# Side-chain chemistry of a minibinder for a nucleotidyltransferase domain

The target was a bacterial polymerase beta nucleotidyltransferase domain-containing protein, and the sequence used may represent one domain of it.

Target sequence: MYKRKLSDMDKKEFINTISDIICLKKDMMFAYIFGSFISKDEFNDIDIGVYINDIEEGTILKYELELECELEAIIRIPVDVRIINNAPISFVYNILRNKVLILDNDKDLRSDFEGLIYKKYFDIQYLRNEYLREIVNAAI

The site comprised a helical stretch from E57 to E72, strand residues V79 to R82, and loop residue D45. It was rich in acidic side chains, with the hydrophobic L61 and L65 among them.

The starting design, an 89-residue minibinder: SGPEEYLEKAKKEVKEIAERNPEAEPKLLDFIETAKPFKEMPNGIPPLKKFRHRLEKMIADDSYSEEEKKFFKTMLEATKKAIEEKEAQ

Modelled complex:
Amino acid sequence: MYKRKLSDMDKKEFINTISDIICLKKDMMFAYIFGSFISKDEFNDIDIGVYINDIEEGTILKYELELECELEAIIRIPVDVRIINNAPISFVYNILRNKVLILDNDKDLRSDFEGLIYKKYFDIQYLRNEYLREIVNAAI
Amino acid sequence: SGPEEYLEKAKKEVKEIAERNPEAEPKLLDFIETAKPFKEMPNGIPPLKKFRHRLEKMIADDSYSEEEKKFFKTMLEATKKAIEEKEAQ
Repeated sequence: MYKRKLSDMDKKEFINTISDIICLKKDMMFAYIFGSFISKDEFNDIDIGVYINDIEEGTILKYELELECELEAIIRIPVDVRIINNAPISFVYNILRNKVLILDNDKDLRSDFEGLIYKKYFDIQYLRNEYLREIVNAAI
Repeated sequence: SGPEEYLEKAKKEVKEIAERNPEAEPKLLDFIETAKPFKEMPNGIPPLKKFRHRLEKMIADDSYSEEEKKFFKTMLEATKKAIEEKEAQ
């Protein structure tokens, strides 16, 4: 397994390069970098979460893989792209906890999306905790 | 045997999974449909290698059932064979 270590300045240059490439994509409403690239000293790849206007279910994986190939051809570091429009709530919540916003073409859409994710995540956690409390009480 | 044999096996596996979990079928069919254009592209090795990597990550992800992982392994074999065929050309 190949691990990389970059200075904060070098990481900012890669972020800027990625932003310059994706800003040309008119269907991309906003995007984040997340994962070990921004949260740890060492990383294997660059994780990117993207929100795509009018994305169709049957095209999601193809879009992700093609964008990965496009970015890797330029930056020469492995890239993992995830379309987050309909990704699992907990997955998106984990992105939102520790991310760098690298594209924002629609601030209101992004704010509404983020707000909905936080609301759904914490509503699910509350219900899960109530259920677990009931199971523990019933087992007595 | 080549990639077509594994793709037919993967289609059967999706049908079996869909009988017990219909909600999974569209996502699994997406993998089969995504592989078709990469196989036919003249410069298809880089996208096929990315697809191989994605399948390896899915297999390692414990959130998927054993049936889904079996499907991903079948698709992985199809993808490996497709890469081998293109590298031989």

The binder faced the site with helices 2 and 3. Each candidate was made from the best design so far, called the baseline, and compared with it. All structures and binding outcomes here were computed predictions, not laboratory measurements.

## Charged positions on helices 2 and 3

E25V gave what was likely a poorer binder than the baseline. Binder E25, on helix 2, had no steady contact with the target, and the valine variant could not be placed reliably. The contacts did not explain this result.

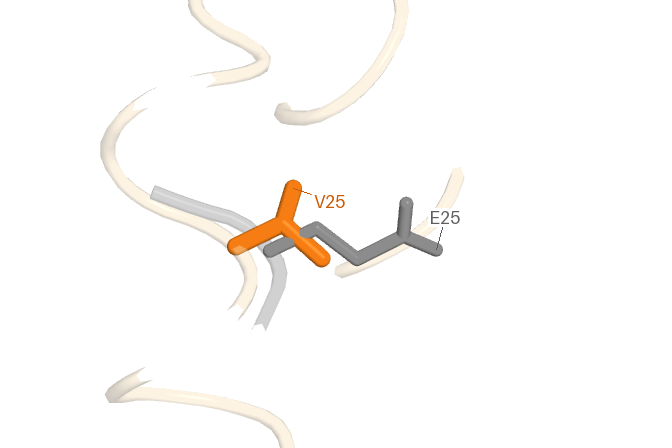
Binder substitution E25V on the earlier pose, with the old side chain gray and the new one orange; target residues, blue in close-ups, were too distant to draw. Only one of the repeated predictions is pictured each time, with dashes for its possible hydrogen bonds; the description keeps to bonds found in a majority of the models.

For R54Q, predicted affinity fell sharply. On binder helix 3, R54 had rested against target L61, formed salt bridges with E64 and E68, and hydrogen-bonded to the backbone of V81. With glutamine, no dependable binding pose emerged. A shorter, neutral side chain presumably could not tie the acidic helix and the strand together as arginine had.

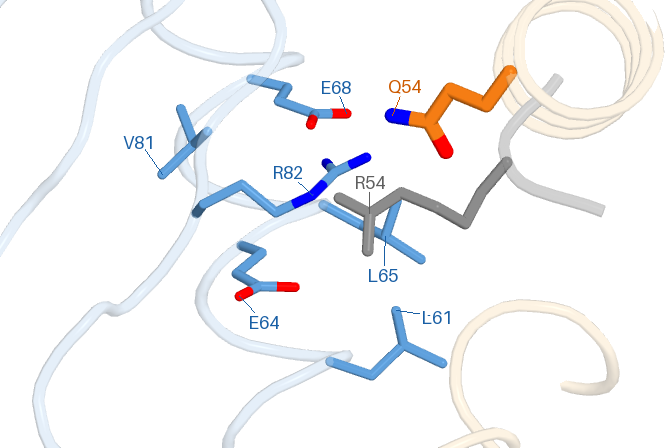
R54Q on the earlier pose, with target L61, E64, L65, E68, V81 and R82.

The prediction for D30E, in brief, was much better. On binder helix 2, D30 had touched only target G58. E30 kept that contact, reached L61, and hydrogen-bonded to the backbone of I60 and L61. The extra methylene probably brought the carboxylate within reach of amide groups near the start of the target helix, where such groups often lack partners. D30E entered the baseline.

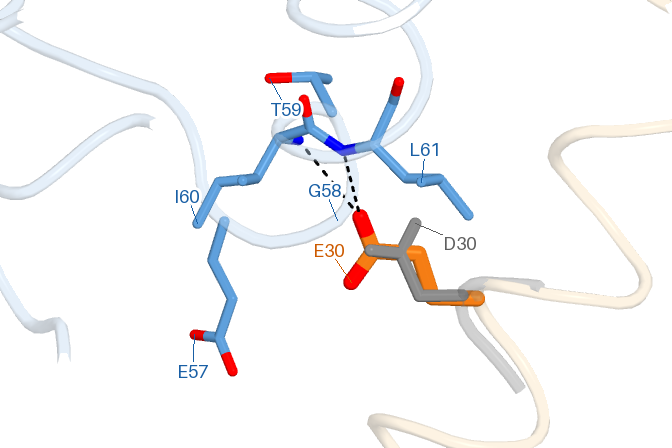
D30E beside target E57, G58, T59, I60 and L61.

Under K50E with R54I, interaction with the target was predicted to be strongly disfavoured. Binder K50, on helix 3, had lain against target E68, C69 and E72, paired its charge with E68, E72 and D80, and hydrogen-bonded to the V79 backbone. The candidate had no convincing pose. Reversing one positive charge and removing another likely suited this acidic patch badly, though the effects could not be separated.

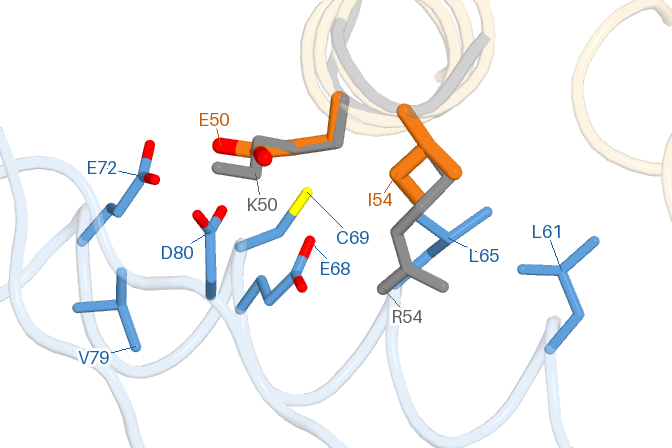
K50E and R54I on the earlier pose, with target residues including L61, E68, E72 and D80.

## Along the target helix

With F31K and F38V made together, recognition of the target was expected to deteriorate severely. On binder helix 2, F31 had covered target L61, while F38 had met K62, L65 and E66. The variant could not be positioned with confidence. Trading aromatic rings for a charged chain and a small branched one plausibly removed cover from the target's leucines.

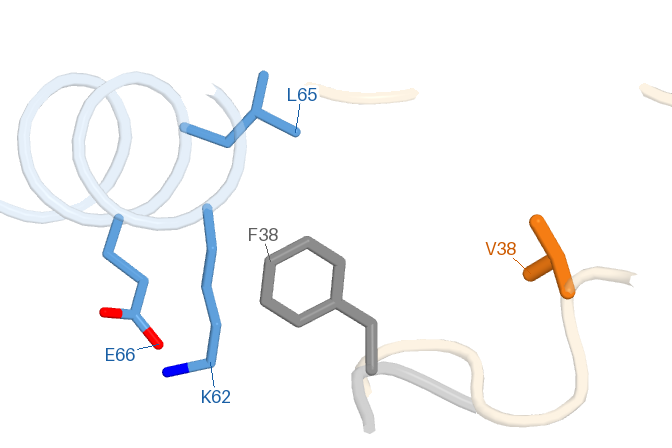
F38V on the earlier pose, facing target K62, L65 and E66.

The E30R candidate, set against the baseline, was modelled as a far weaker binder. Binder R30 engaged target E57 through packing, a salt bridge and a backbone hydrogen bond, but gave up glutamate's contacts with G58, I60 and L61. Arginine's side chain cannot accept hydrogen bonds from backbone amides, and the new salt bridge apparently did not compensate.

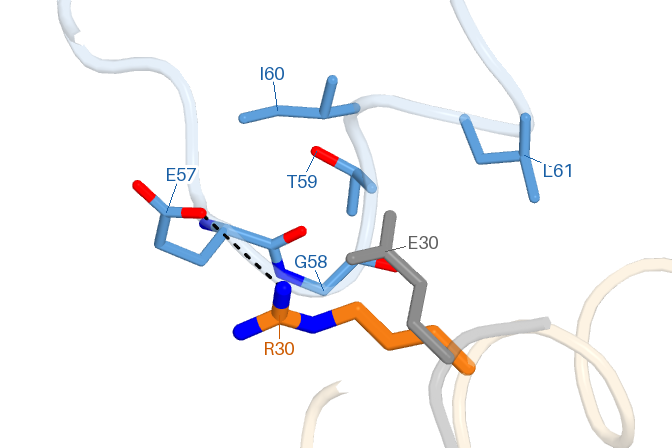
E30R beside target residues E57 to L61.

P46Y likely made a poorer binder than the baseline. Binder P46, on helix 3, only grazed target C69, and the much larger tyrosine did the same. The contacts left the decline unexplained.

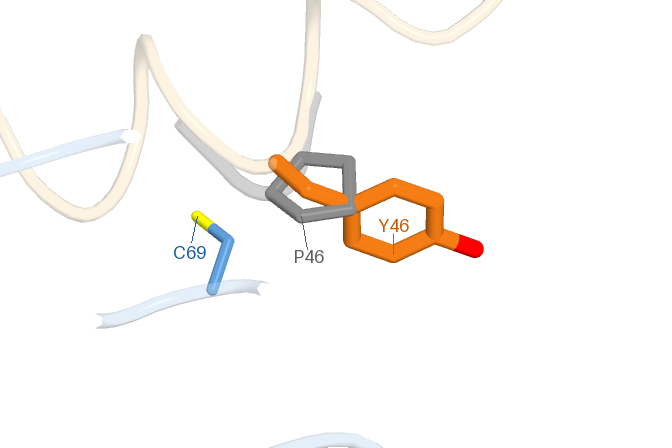
P46Y near target C69.

For F51M with R54H, computed affinity dropped steeply. Binder F51, on helix 3, had spanned target L61 and L65, beside the polar network of binder R54. No trustworthy pose was found for the variant. Methionine lacks the flat ring, and histidine is shorter than arginine and mostly neutral, so either substitution could have contributed.

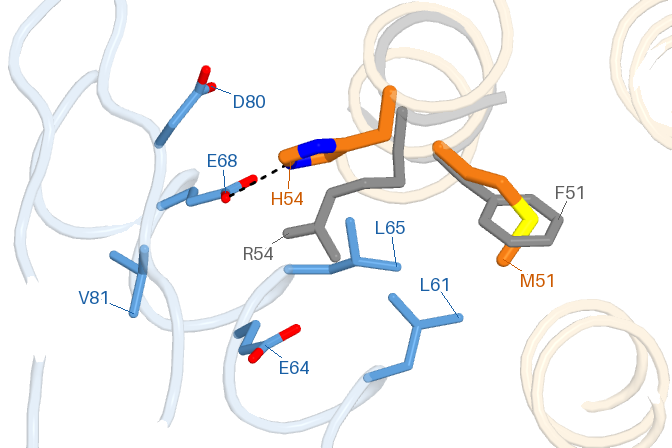
F51M and R54H with target L61, E64, L65, E68, D80 and V81.

## The C-terminal part of helix 2

In a word, the forecast for K39L was better. Neither lysine nor leucine at this binder position held a steady target contact, and binder P37 and F38 both lost their packing against target K62. The contacts therefore did not account for the gain, although an effect within the binder was possible. K39L was carried forward alongside D30E.

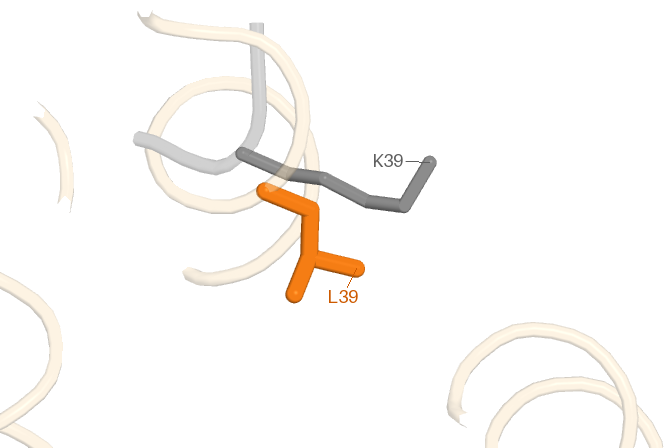
K39L, with no target residue near enough to draw.

Under F38A, the modelled interaction was heavily disfavoured. Binder F38 had rested on target L65, whereas A38 met L61. Binder M41 picked up target K62 and E66, while binder E30 lost its G58 contact and backbone hydrogen bonds and came near the like-charged target E57. Removing the ring seemed to let helix 2 settle differently, at a cost two turns away.

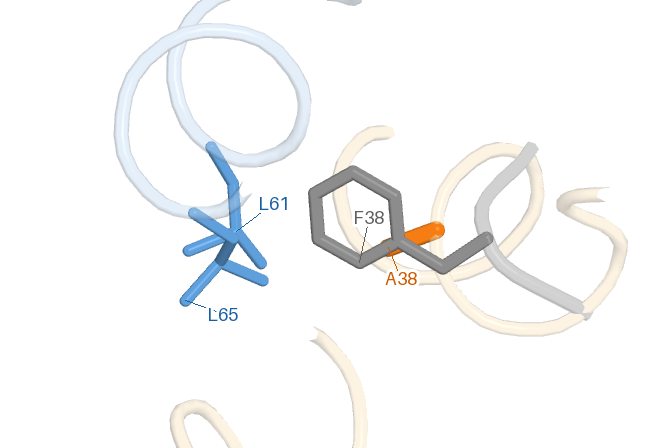
F38A with target L61 and L65, the old binder overlaid on the new pose.

## The acidic patch and the target backbone

With F31L and K50R, recognition was predicted to deteriorate. Binder L31 only brushed target L61, and binder E30 lost its packing there too. Binder R50 made glancing contact with target L65, E68, C69 and E72, without lysine's salt bridges or its bond to V79. Preserving hydrophobicity and charge was apparently not enough, but neither substitution could be blamed alone.

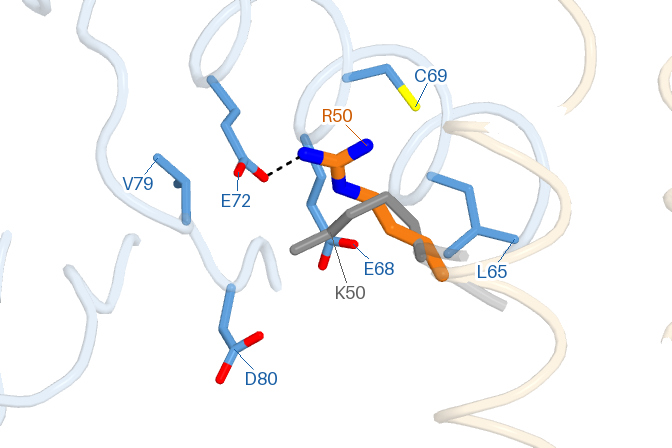
K50R with target L65, E68, C69, E72, V79 and D80.

Compared with the baseline, K50Q was a much weaker binder in the prediction. Binder Q50 kept no steady contact where lysine had engaged target E68, C69, E72 and V79. The pose shifted, and binder F38, P47 and F51 came away from target L65, C69 and L61, respectively. This suggested that the lysine helped hold the wider interface in register.

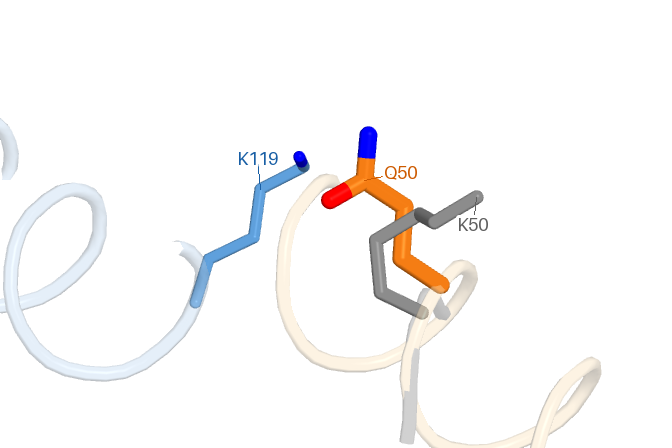
K50Q with target K119, the old binder overlaid on the new pose.

E30D likely yielded a far poorer binder than the baseline. It restored the starting residue in place of the glutamate that bonded to the backbone of target I60 and L61, and this time no reliable pose resulted. Since the charge was unchanged, reach again appeared to be what mattered.

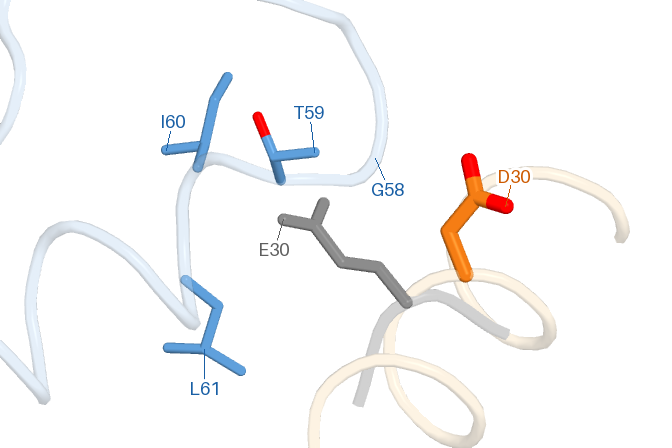
E30D on the earlier pose, beside target G58, T59, I60 and L61.

For R54K, expected affinity fell a long way. Binder K54 retained the links to target L61, E64, E68 and V81, but lacked arginine's packing on L65. Elsewhere, binder T34 left target K62, and binder P47 and K50 left C69. Binder E30 gained packing on target I60, and binder K57 gained salt bridges to target D45 and D47. The lost packing may have outweighed these additions, implying that arginine's shape mattered as well as its charge.

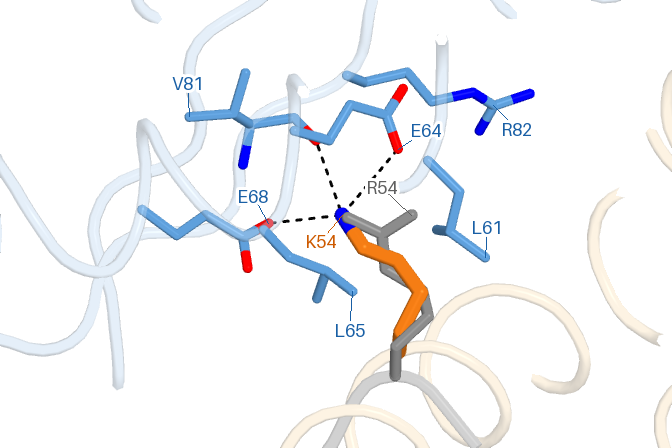
R54K with target L61, E64, L65, E68, V81 and R82.

## From target K62 to E72

Summed up in a word, the prediction for P37V with K73R was better. On binder helix 2, V37 packed against target K62, where P37 had lacked steady contact in the baseline, and binder F38 regained K62. Binder position 73, on helix 4, made no lasting contact before or after. Valine may have suited the aliphatic stem of the target lysine, but neither substitution was tried alone. Both joined the baseline.

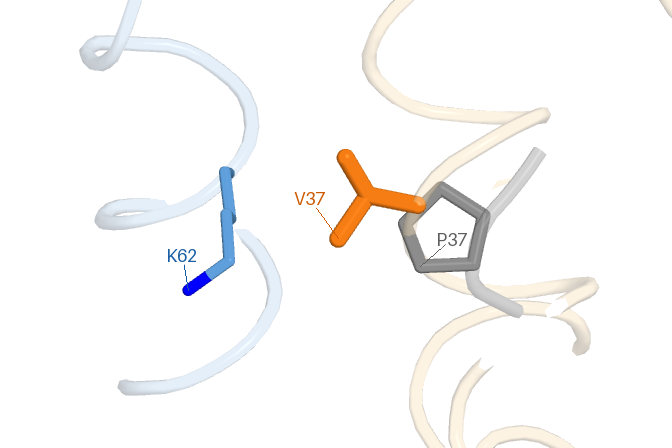
P37V beside target K62.

Under F38L with R54N, binding was computed to be greatly disfavoured. Binder F38 had covered target K62, L65 and E66, whereas L38 scarcely reached L65. Binder N54 hydrogen-bonded to target E68 but lacked arginine's salt bridges, L65 packing and V81 bond. Binder K50 added contacts with target L65 and D80, which seemingly could not make up for the smaller side chains.

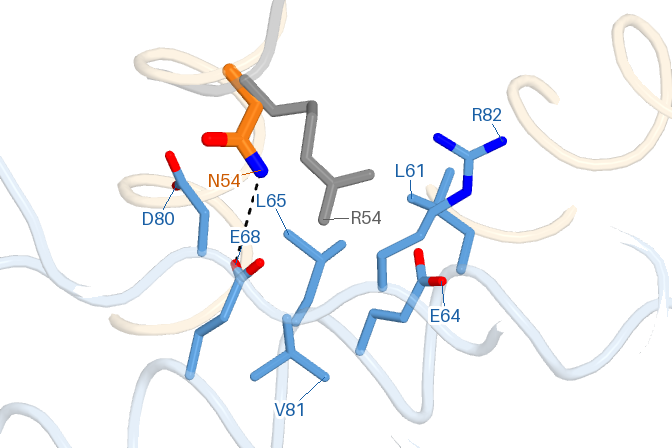
R54N with target residues including E64, L65, E68 and V81.

With K50W, recognition of the target was expected to worsen drastically. Binder K50 had bridged to target E68 and E72 and bonded to the V79 backbone, while the tryptophan variant had no credible placement. A bulky, neutral ring was probably a poor match for those carboxylates.

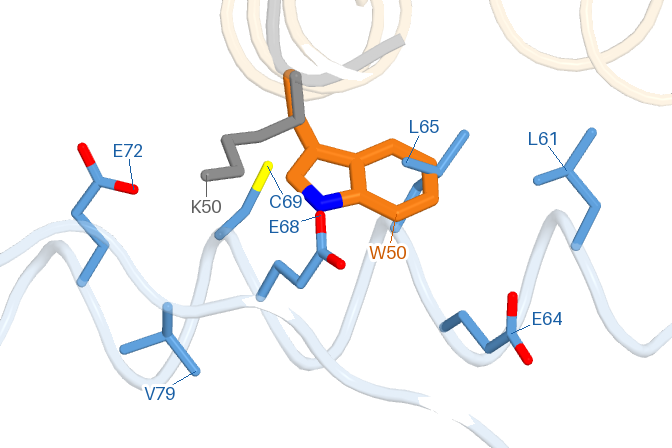
K50W on the earlier pose, with target residues including E68, C69, E72 and V79.

## The interface as a whole

The best design carried D30E, P37V, K39L and K73R. It was predicted to bind far better than the start, with a confidently modelled interface.

Its sequence: SGPEEYLEKAKKEVKEIAERNPEAEPKLLEFIETAKVFLEMPNGIPPLKKFRHRLEKMIADDSYSEEEKKFFRTMLEATKKAIEEKEAQ

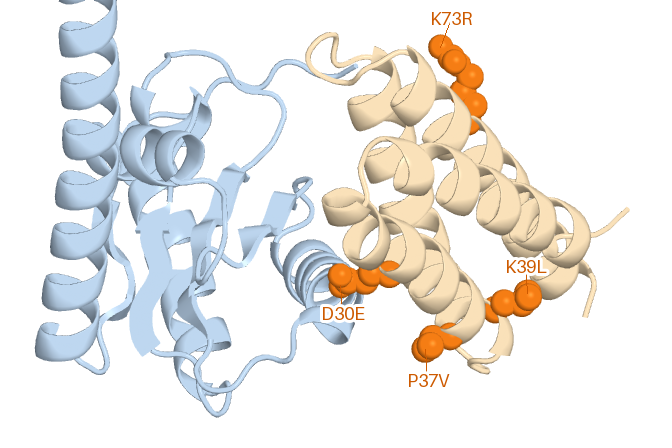
The final complex, with the target pale blue, the binder pale orange, and side chains differing from the start as orange spheres.

The predictions favoured a hydrophobic centre flanked by precisely fitted polar contacts. Binder F31, F38 and F51, assisted by T34, covered target L61 and L65. The case for a large side chain was clearest at F38, because F31 and F51 were changed only in pairs. On one flank, binder position 30 called for glutamate, long enough to reach the backbone of target I60 and L61. On the other, lysine at 50 and arginine at 54 joined the target's acidic helix to its strand. Binder V37, P47 and K57 supplied further contacts, while L39 helped for no evident reason.

The predictions argued against shrinking the aromatic residues, shortening or reversing the charge of E30, and removing the positive charge at 50 or 54. Even charge-preserving substitutions such as E30D and R54K fared badly, so this target appeared to want length and shape matched as closely as charge.